Substitutions in a minibinder against the short-chain dehydrogenase RED1

The target is the short-chain dehydrogenase RED1 from Pyricularia oryzae.

Target sequence: MGPGKEKFALITGCGDGGIGHALANNFVQNGFIVIATLLPHESRTHLEHAKIHVIDLDVTKEDQMIPFRSTLEEITGGTLDVLVNNAGICYTMTAADTDVKQVEKMFAVNVFGPMRLVHHLHRMLIAAPRGVIVNIGSIGGVCPYVFGASYNATKAALHHWGNTLRVEMKPFGVHVVNIISGEVATNILKSDVRDNRTLPEDSVYAPLAQLFKDHVNRTPDAMSPDDYARGVVAMVQRRSLPAWFWHGNATGFIWTLDSFFPRTIWDWLFTRWFKLENLVGTQG

Starting binder: MSEEYKGLSEEEFEKAAEKIAKKYGLSKKEFYIKVADTLWEVSKDVGDFGFDPEEIYEEFKKINKDERLLKAFKEYIEEIEKLREEKKKN

Folding the sequences together gives this model.
């Protein structure tokens, strides 16, 4: 009997130097044929490989989905072993200073994109011997760190949508894993940095403007994208998959506090870490 | 209010923390802050540490030499687990 059937992994958001790029390489190293997506104007030279198919895809565009599925069916013969919902953007701002248009865009990518892909691709996942959907989530979907209100909301939405999806897909033999990602040294913060995001001058949080700027411009000393990808691809290949996979810097800390302490532990910690006590009395 | 089942209410967590912290001469606030700060430093040193309590305790001990705090933390975790088991039986 010849070699087993080829395995196919689709990864969204494979920009240079990010988690998607590292995942594409690691899946190839583990014998998968990879379909990696990029936005049309992004460089693709980092993905040149005989086992990587690079396809333009904007997950926010419904009208791209049927042509995209047709291209996938041609490549795979009708099956898809792994879907990684990795495409994502961030927008750092206090809840009170939120520009809703930025939040709408963030939901379109981080939440509606995965929903759209599953709507169009679930039959290909069911057709695979052991289909797996991986949602790249965040500790922000679990803990309420300051300045992350809208981003955290998108990741919480992704996590809970993934929870229900896991239950619904189980009868069809398709597994769903939410990855609760800690800090990874990636380019996810680029939109905040590129836009030089600052607090509005009239913000009630204006006394924290320097702390906000430091937060936006941080460069995490964190797990490399390659190490992160190695852990994810190893996890996907396990016989038994977890519902939630806590992975990356700080996840042990967040998990421990989330599991054994009251929800208000975060109020105490983040008030201190983000100097929120300095705001007391500033508005009257 | 939909709460994913953690086994305990906010009040039950708070009461356990107050009881254990007091036994070791700590306020609840001191207990929370010192434990959280230590766990944060552990997570920076070892990155993604395992979710095995014994592993956590060993790394905790390396970072924070306050034996009183470690004993309080261990007893707190044990108390939470005990209370969760009692709720499952009811």
């Amino acid at each position: 009997m010849g070699p087993g059937k080829e395995k196919f992994a689709l990864i969204t958001g494979c920009g240079d130097g990010g988690i998607g790029h590292a995942l594409a390489n690691n899946f190839v190293q583990n014998g998968f044929i990879v379909i990696a997506t990029l936005l049309p104007h992004e460089s693709r030279t980092h993905l040149e490989h005989a086992k990587i198919h690079v396809i333009d895809l904007d997950v926010t565009k419904e009208d791209q989905m049927i042509p995209f599925r047709s291209t996938l069916e041609e490549i795979t013969g009708g099956t898809l072993d792994v879907l990684v919902n990795n495409a994502g953007i961030c927008y750092t701002m206090t809840a009170a200073d939120t520009d809703v248009k930025q939040v709408e865009k963030m939901f379109a990518v981080n939440v509606f994109g995965p929903m759209r892909l599953v709507h169009h691709l679930h039959r290909m996942l069911i057709a695979a011997p052991r289909g797996v959907i991986v949602n790249i989530g965040s500790i922000g979907g679990v803990c309420p760190y300051v300045f992350g209100a809208s981003y955290n909301a998108t990741k919480a939405a992704l996590h809970h949508w993934g929870n229900t999806l896991r239950v619904e897909m189980k009868p069809f033999g398709v597994h769903v894993v939410n990855i609760i990602s800690g800090e990874v040294a990636t380019n996810i913060l680029k939109s905040d940095v590129r836009d030089n995001r600052t607090l509005p001058e009239d913000s009630v949080y204006a006394p924290l403007a320097q702390l906000f700027k430091d937060h936006v411009n941080r460069t995490p000393d964190a797990m490399s994208p390659d190490d992160y990808a190695r852990g994810v691809v190893a996890m996907v290949q396990r016989r038994s998959l977890p519902a939630w996979f806590w992975h990356g810097n700080a996840t042990g800390f967040i998990w421990t506090l989330d599991s054994f302490f009251p929800r208000t532990i975060w109020d105490w910690l983040f008030t201190r870490w983000f100097k929120l006590e300095n705001l007391v009395g500033t508005q009257g | 209010m939909s709460e994913e089942y953690k086994g305990l209410s906010e009040e039950e967590f708070e009461k356990a923390a107050e009881k254990i912290a007091k036994k070791y001469g700590l306020s609840k606030k001191e207990f929370y802050i010192k434990v959280a700060d230590t766990l944060w430093e552990v997570s920076k040193d070892v990155g993604d540490f395992g979710f095995d309590p014994e592993e956590i305790y060993e790394e905790f001990k390396k970072i924070n030499k306050d034996e009183r705090l470690l004993k309080a933390f261990k007893e707190y975790i044990e108390e939470i687990e005990k209370l969760r088991e009692e709720k499952k039986k009811n």

Nothing here is measured in a lab: the structures and outcomes are all computed predictions.

Step 1 introduces V35P/F49L, which is predicted to impair binding severely. Binder Leu49 keeps the phenylalanine's contact with target Gly252 and adds Phe253, while Pro35 loses valine's faint touch on target Phe261. Proline inside a helix breaks backbone hydrogen bonding, making it the likelier culprit, though neither substitution is tested alone. The starting design remains the template.

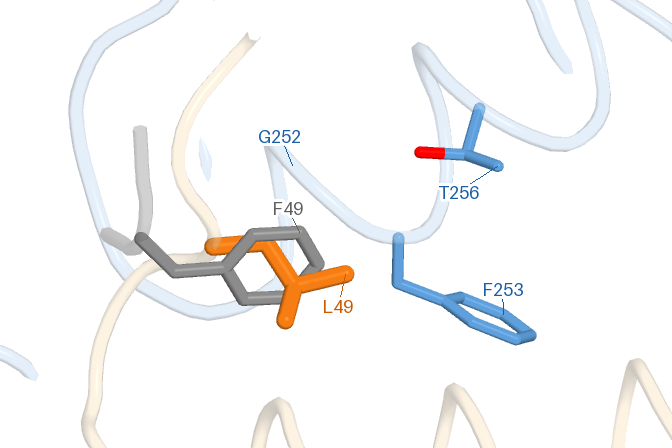
F49L near target Gly252, Phe253 and Thr256, with the old side chain gray, the new one orange and target residues blue. These views use one predicted model apiece and draw its polar contacts as dashes; the text goes by what most predictions agree on, which may be fewer bonds.

In step 2, K28N/D37V leaves the modelled interface plausibly less stable. Binder position 28 only grazes target Trp268 either way, but Val37 gives up aspartate's salt bridge to target Arg272. Losing that charge pair probably explains the drop, and the template stays.

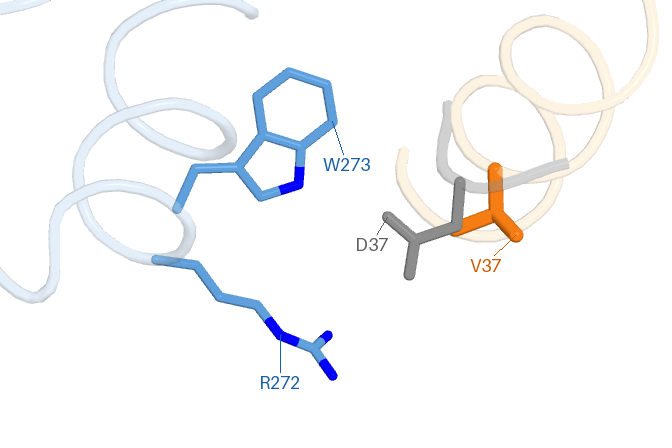
D37V with target Arg272 and Trp273.

Step 3 is E10D/D37E, a change predicted to help binding. The shorter Asp10, in the binder's first helix, keeps its contacts with target Pro262 and Arg263 and adds a salt bridge to that arginine. The longer Glu37 retains the bridge to target Arg272 and now lies against it too. Binder Glu14 also gains a hydrogen bond to target Thr264. Either acid may now fit its partner better, and both enter the template.

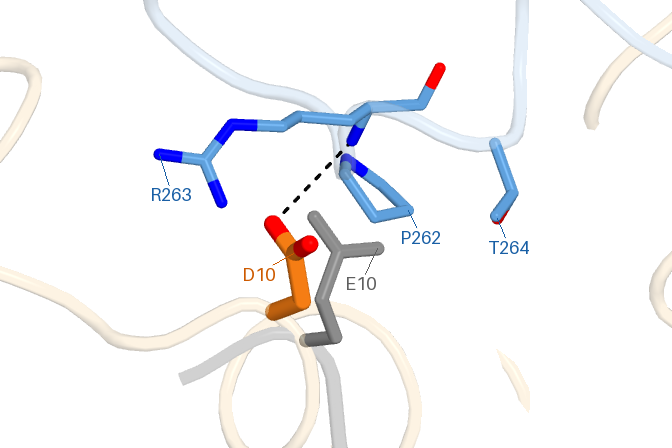
E10D with target Pro262, Arg263 and Thr264.

For step 4, E37R, predicted affinity decreases. A positive charge now sits beside target Arg272 where the salt bridge was. Repulsion is the natural explanation, and the substitution is dropped.

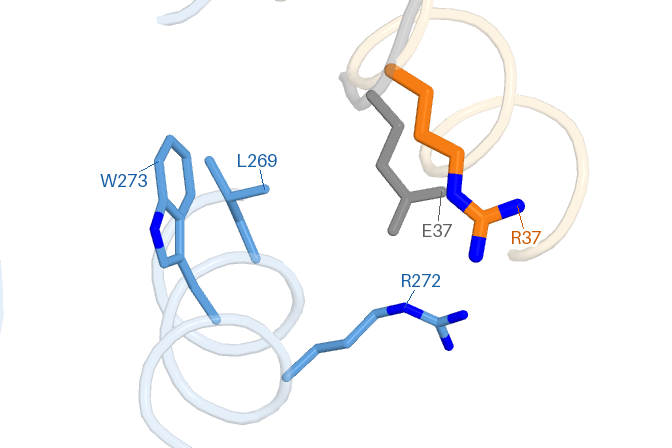
E37R with target Leu269, Arg272 and Trp273.

Step 5 introduces F13W, which is expected to impair binding. Tryptophan covers the same target Phe260, Phe261 and Pro262, but nearby binder Asp10 loses its packing on target Pro262 and Arg263 and its hydrogen bond to the latter's backbone. The larger ring may crowd this corner, so Phe13 stays.

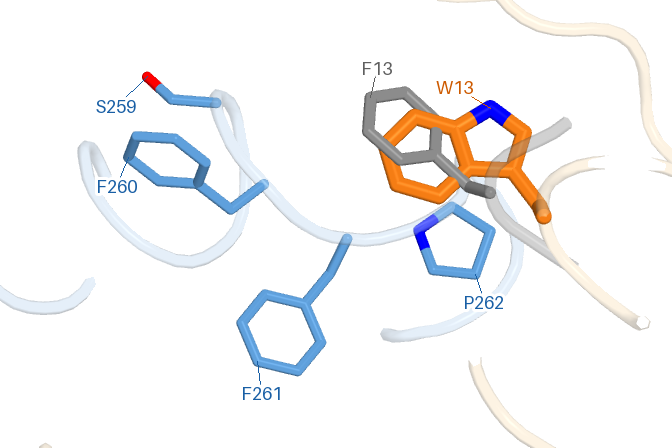
F13W with target Ser259, Phe260, Phe261 and Pro262.

After step 6, Y32L/S43Y/D45E, the modelled interface is plausibly as stable as before. Binder Leu32 holds target Phe261, Pro262 and Trp268 but loses Ile265. Tyr43 rests on target Asn249 and Ala250, where serine made only marginal contact, and position 45 stays unengaged. Gains and losses could be cancelling. The template is unchanged.

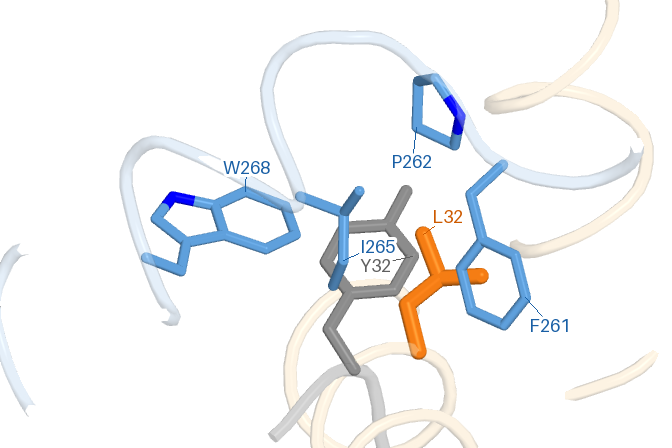
Y32L with target Phe261, Pro262, Ile265 and Trp268.

Step 7, the I33V change, hurts predicted binding. Isoleucine in the binder's second helix spans target Trp268 and Arg272, whereas valine, one carbon smaller, reaches only the arginine. That extra reach seems to matter, and Ile33 stays.

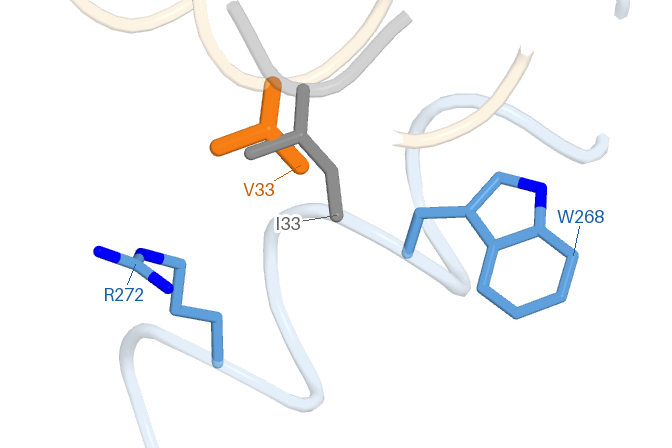
I33V with target Trp268 and Arg272.

For step 8, Y32F, computed affinity is about the same. Phenylalanine keeps the tyrosine's contacts with target Phe261, Pro262, Ile265 and Trp268, suggesting that the hydroxyl contributes little. The template keeps Tyr32.

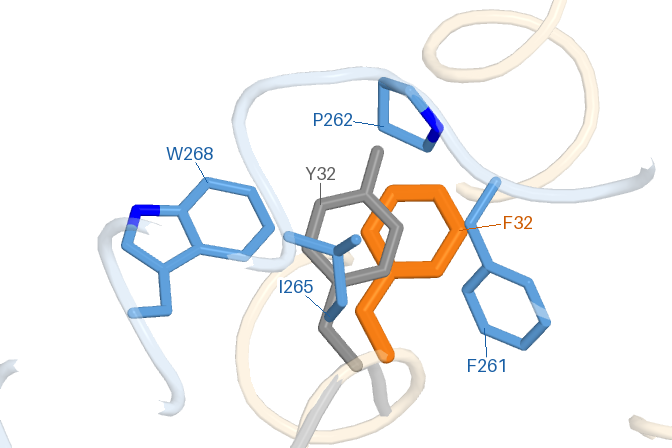
Y32F with target Phe261, Pro262, Ile265 and Trp268.

Step 9 introduces S43Y alone, which is predicted to improve binding. The ring settles on target Gly252 and Phe253, and the binder shifts position. The backbones of binder Tyr43 and Val46 now hydrogen-bond to target Ala250, and that of Gly47 to target Gly248 and Asn249. The larger side chain appears to seat the adjoining loop, a benefit that its companions in step 6 may have masked. Tyr43 joins the template.

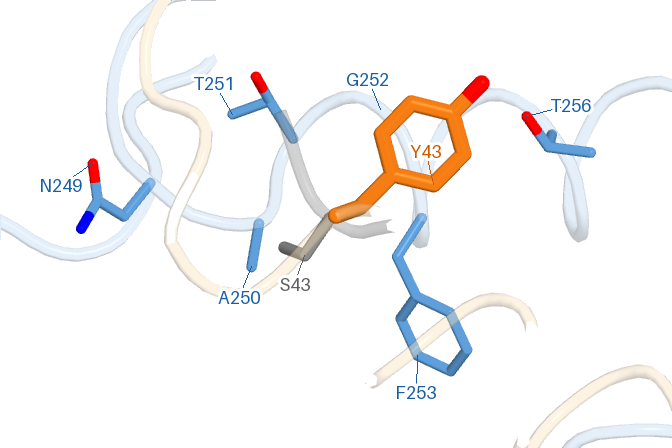
S43Y with target Asn249, Ala250, Thr251, Gly252, Phe253 and Thr256.

In step 10, E37F/D45A/E81R makes the modelled interface much less stable. Binder Phe37 lies against target Leu269 and Arg272 but cannot form a salt bridge. Positions 45 and 81 lose light contacts with target Asn249 and Phe260, and the backbone bonds to target Ala250 disappear. The blame cannot be divided, though this fits the earlier losses on removing the acid at 37. None is kept.

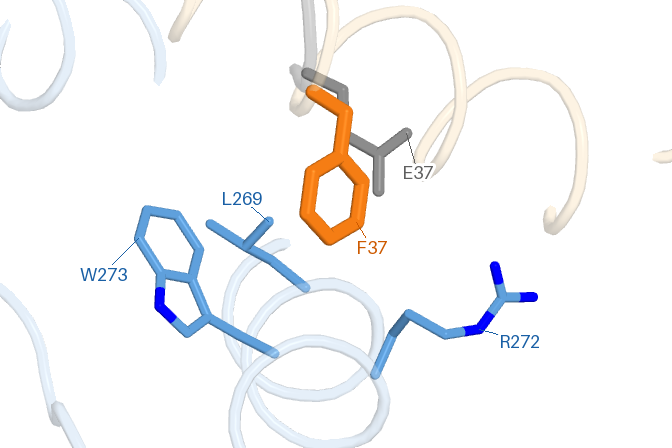
E37F with target Leu269, Arg272 and Trp273.

Step 11 is G7K/K29E/F51K, a change expected to help binding. Binder Lys7 has no lasting target contact, while Glu29 and Lys51 lean on target Trp268 and Trp255 as their predecessors did. Elsewhere, binder Val35, Leu39 and Arg84 gain packing on target Phe261, Thr256 and Phe260, respectively, and Glu37 stops packing on Arg272. The contacts do not reveal which substitution matters. All three enter the template.

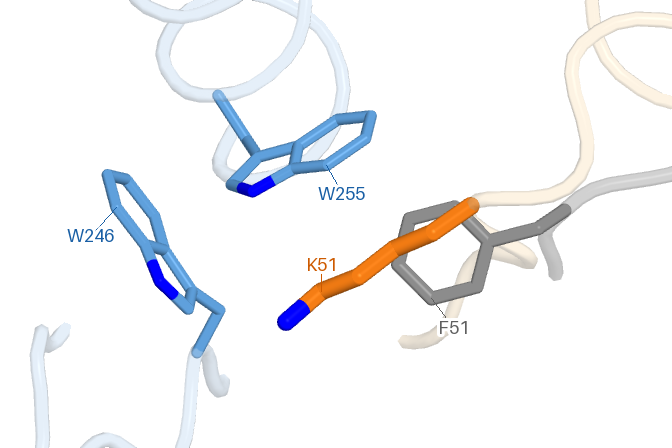
F51K with target Trp246 and Trp255.

For step 12, K7A/D48Q, predicted affinity is essentially unchanged. Position 7 still stays clear of the target. Gln48, in the binder's loop, touches target Phe245 and hydrogen-bonds to His247 and the Trp246 backbone. Such bonds may merely replace bonds to water. The template stays.

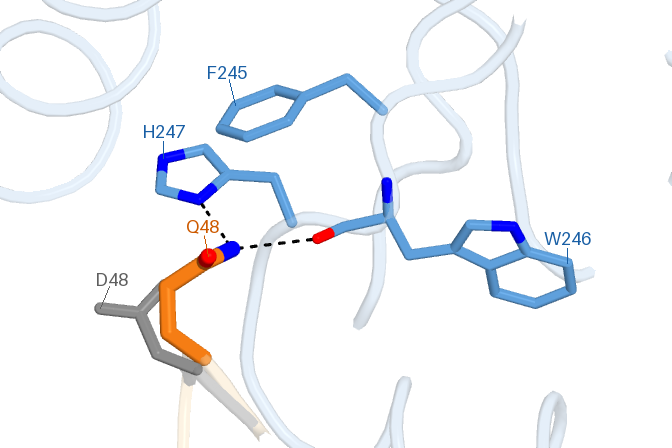
D48Q with target Phe245, Trp246 and His247.

Step 13 introduces L39V/Y76S/I80L, which is predicted to impair binding severely. In the template, binder Leu39 covers target Phe253 and Thr256, Tyr76 covers Phe260 and Phe261, and Ile80 covers Phe260. The variant has no reliable bound structure, so its contacts cannot be read. Shrinking two of these side chains and reshaping the third probably removes too much hydrophobic packing. The set is discarded.

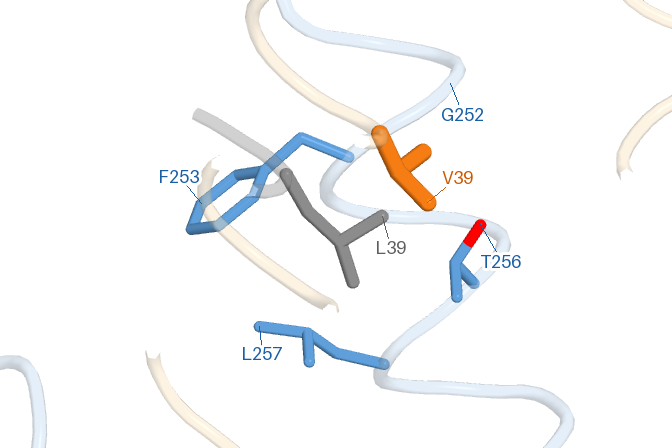
L39V with target Gly252, Phe253, Thr256 and Leu257.

After step 14, Y32L/Y76L, the modelled interface is far less stable. Binder Leu32 loses target Pro262 and Ile265. Leu76, in the fourth helix, loses both target phenylalanines, 260 and 261, along with tyrosine's hydrogen bond to the Phe260 backbone. Since Leu32 was tolerated in step 6, suspicion falls on position 76, although the backgrounds differ. Both tyrosines stay.

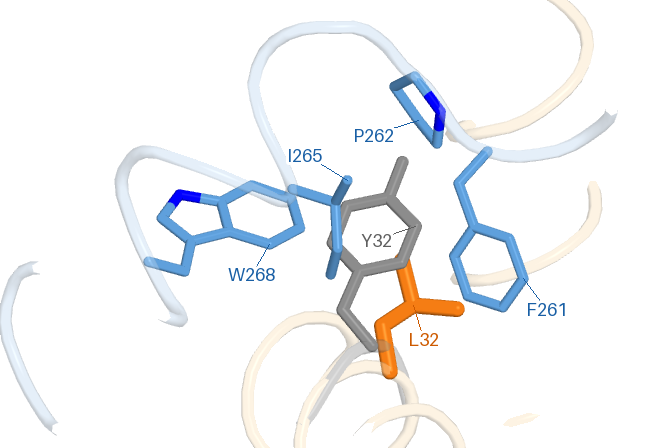
Y32L with target Phe261, Pro262, Ile265 and Trp268.

Step 15, the E14V/G47Q change, hurts predicted binding. Binder Val14 still touches target Pro262 but cannot hydrogen-bond to Thr264. Gln47 reaches target Met223 and keeps the backbone bond to Gly248, yet the bond to Asn249 goes, as does binder Val46's to Ala250. The loop may need glycine's flexibility, though either substitution could be responsible. Neither is kept.

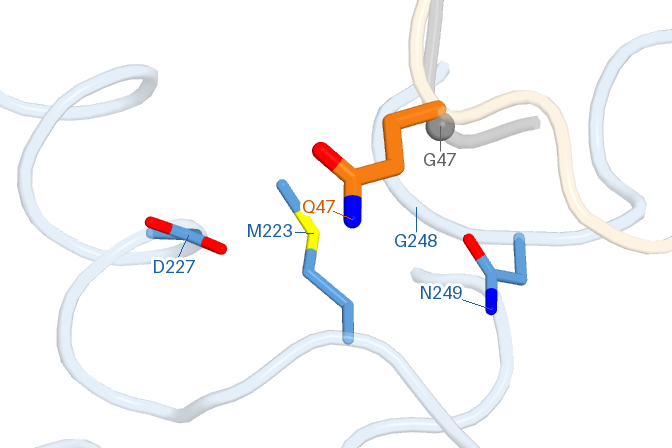
G47Q with target Met223, Asp227, Gly248 and Asn249.

For step 16, D10L/V35I, computed affinity falls sharply. Binder Leu10 keeps target Pro262 but loses both the salt bridge and the hydrogen bond to Arg263, and binder Glu14 loses its hold on target Pro262 and Thr264. Ile35 touches target Phe261 just as valine did, so the missing acid is the likelier cause. The template stays.

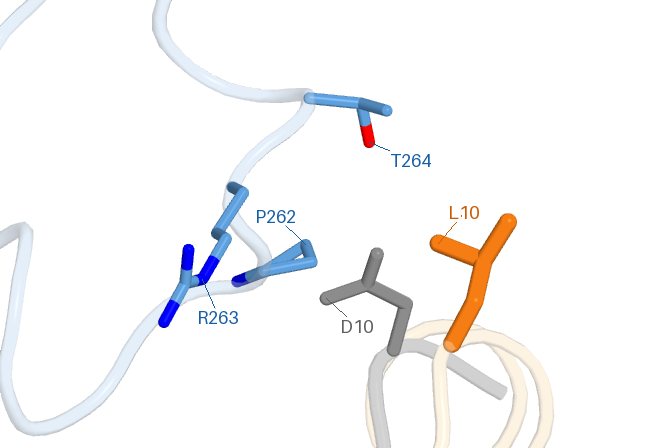
D10L with target Pro262, Arg263 and Thr264.

The best design is the step 11 template, carrying G7K/E10D/K29E/D37E/S43Y/F51K. It is predicted to bind far better than the start, with a confidently modelled interface.

Final binder: MSEEYKKLSDEEFEKAAEKIAKKYGLSKEEFYIKVAETLWEVYKDVGDFGKDPEEIYEEFKKINKDERLLKAFKEYIEEIEKLREEKKKN

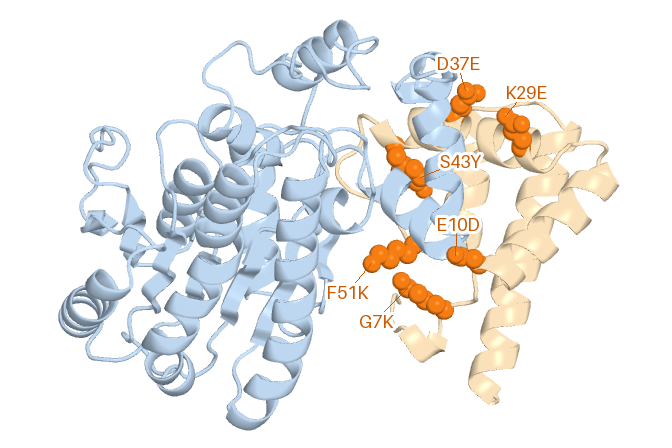
The final complex, with the target pale blue, the binder pale orange and side chains that differ from the start as orange spheres.

The predictions favor a binder that closely covers the target's hydrophobic patch around Phe260, Phe261 and Pro262, using phenylalanine at 13, tyrosine or phenylalanine at 32, Tyr76 and Ile80. Along the second helix, they favor isoleucine at 33 against target Trp268, and tyrosine at 43 against target Gly252 and Phe253, followed by a loop whose backbone bonds to target Gly248 through Ala250. Binder Leu39 and Trp40 also lie against target Phe253, though neither is tested alone.

They also favor acids at binder positions 10 and 37, near target Arg263 and Arg272, although only Asp10's salt bridge appears among the final model's contacts. Positions 7 and 48 look tolerant, and 51 need not be aromatic. Avoid a positive charge at 37, tryptophan at 13 and valine at 33. On the weaker evidence of combined substitutions, also avoid nonpolar residues at 10 or 37, proline at 35, a smaller side chain at 76, and replacing Glu14 and Gly47 together.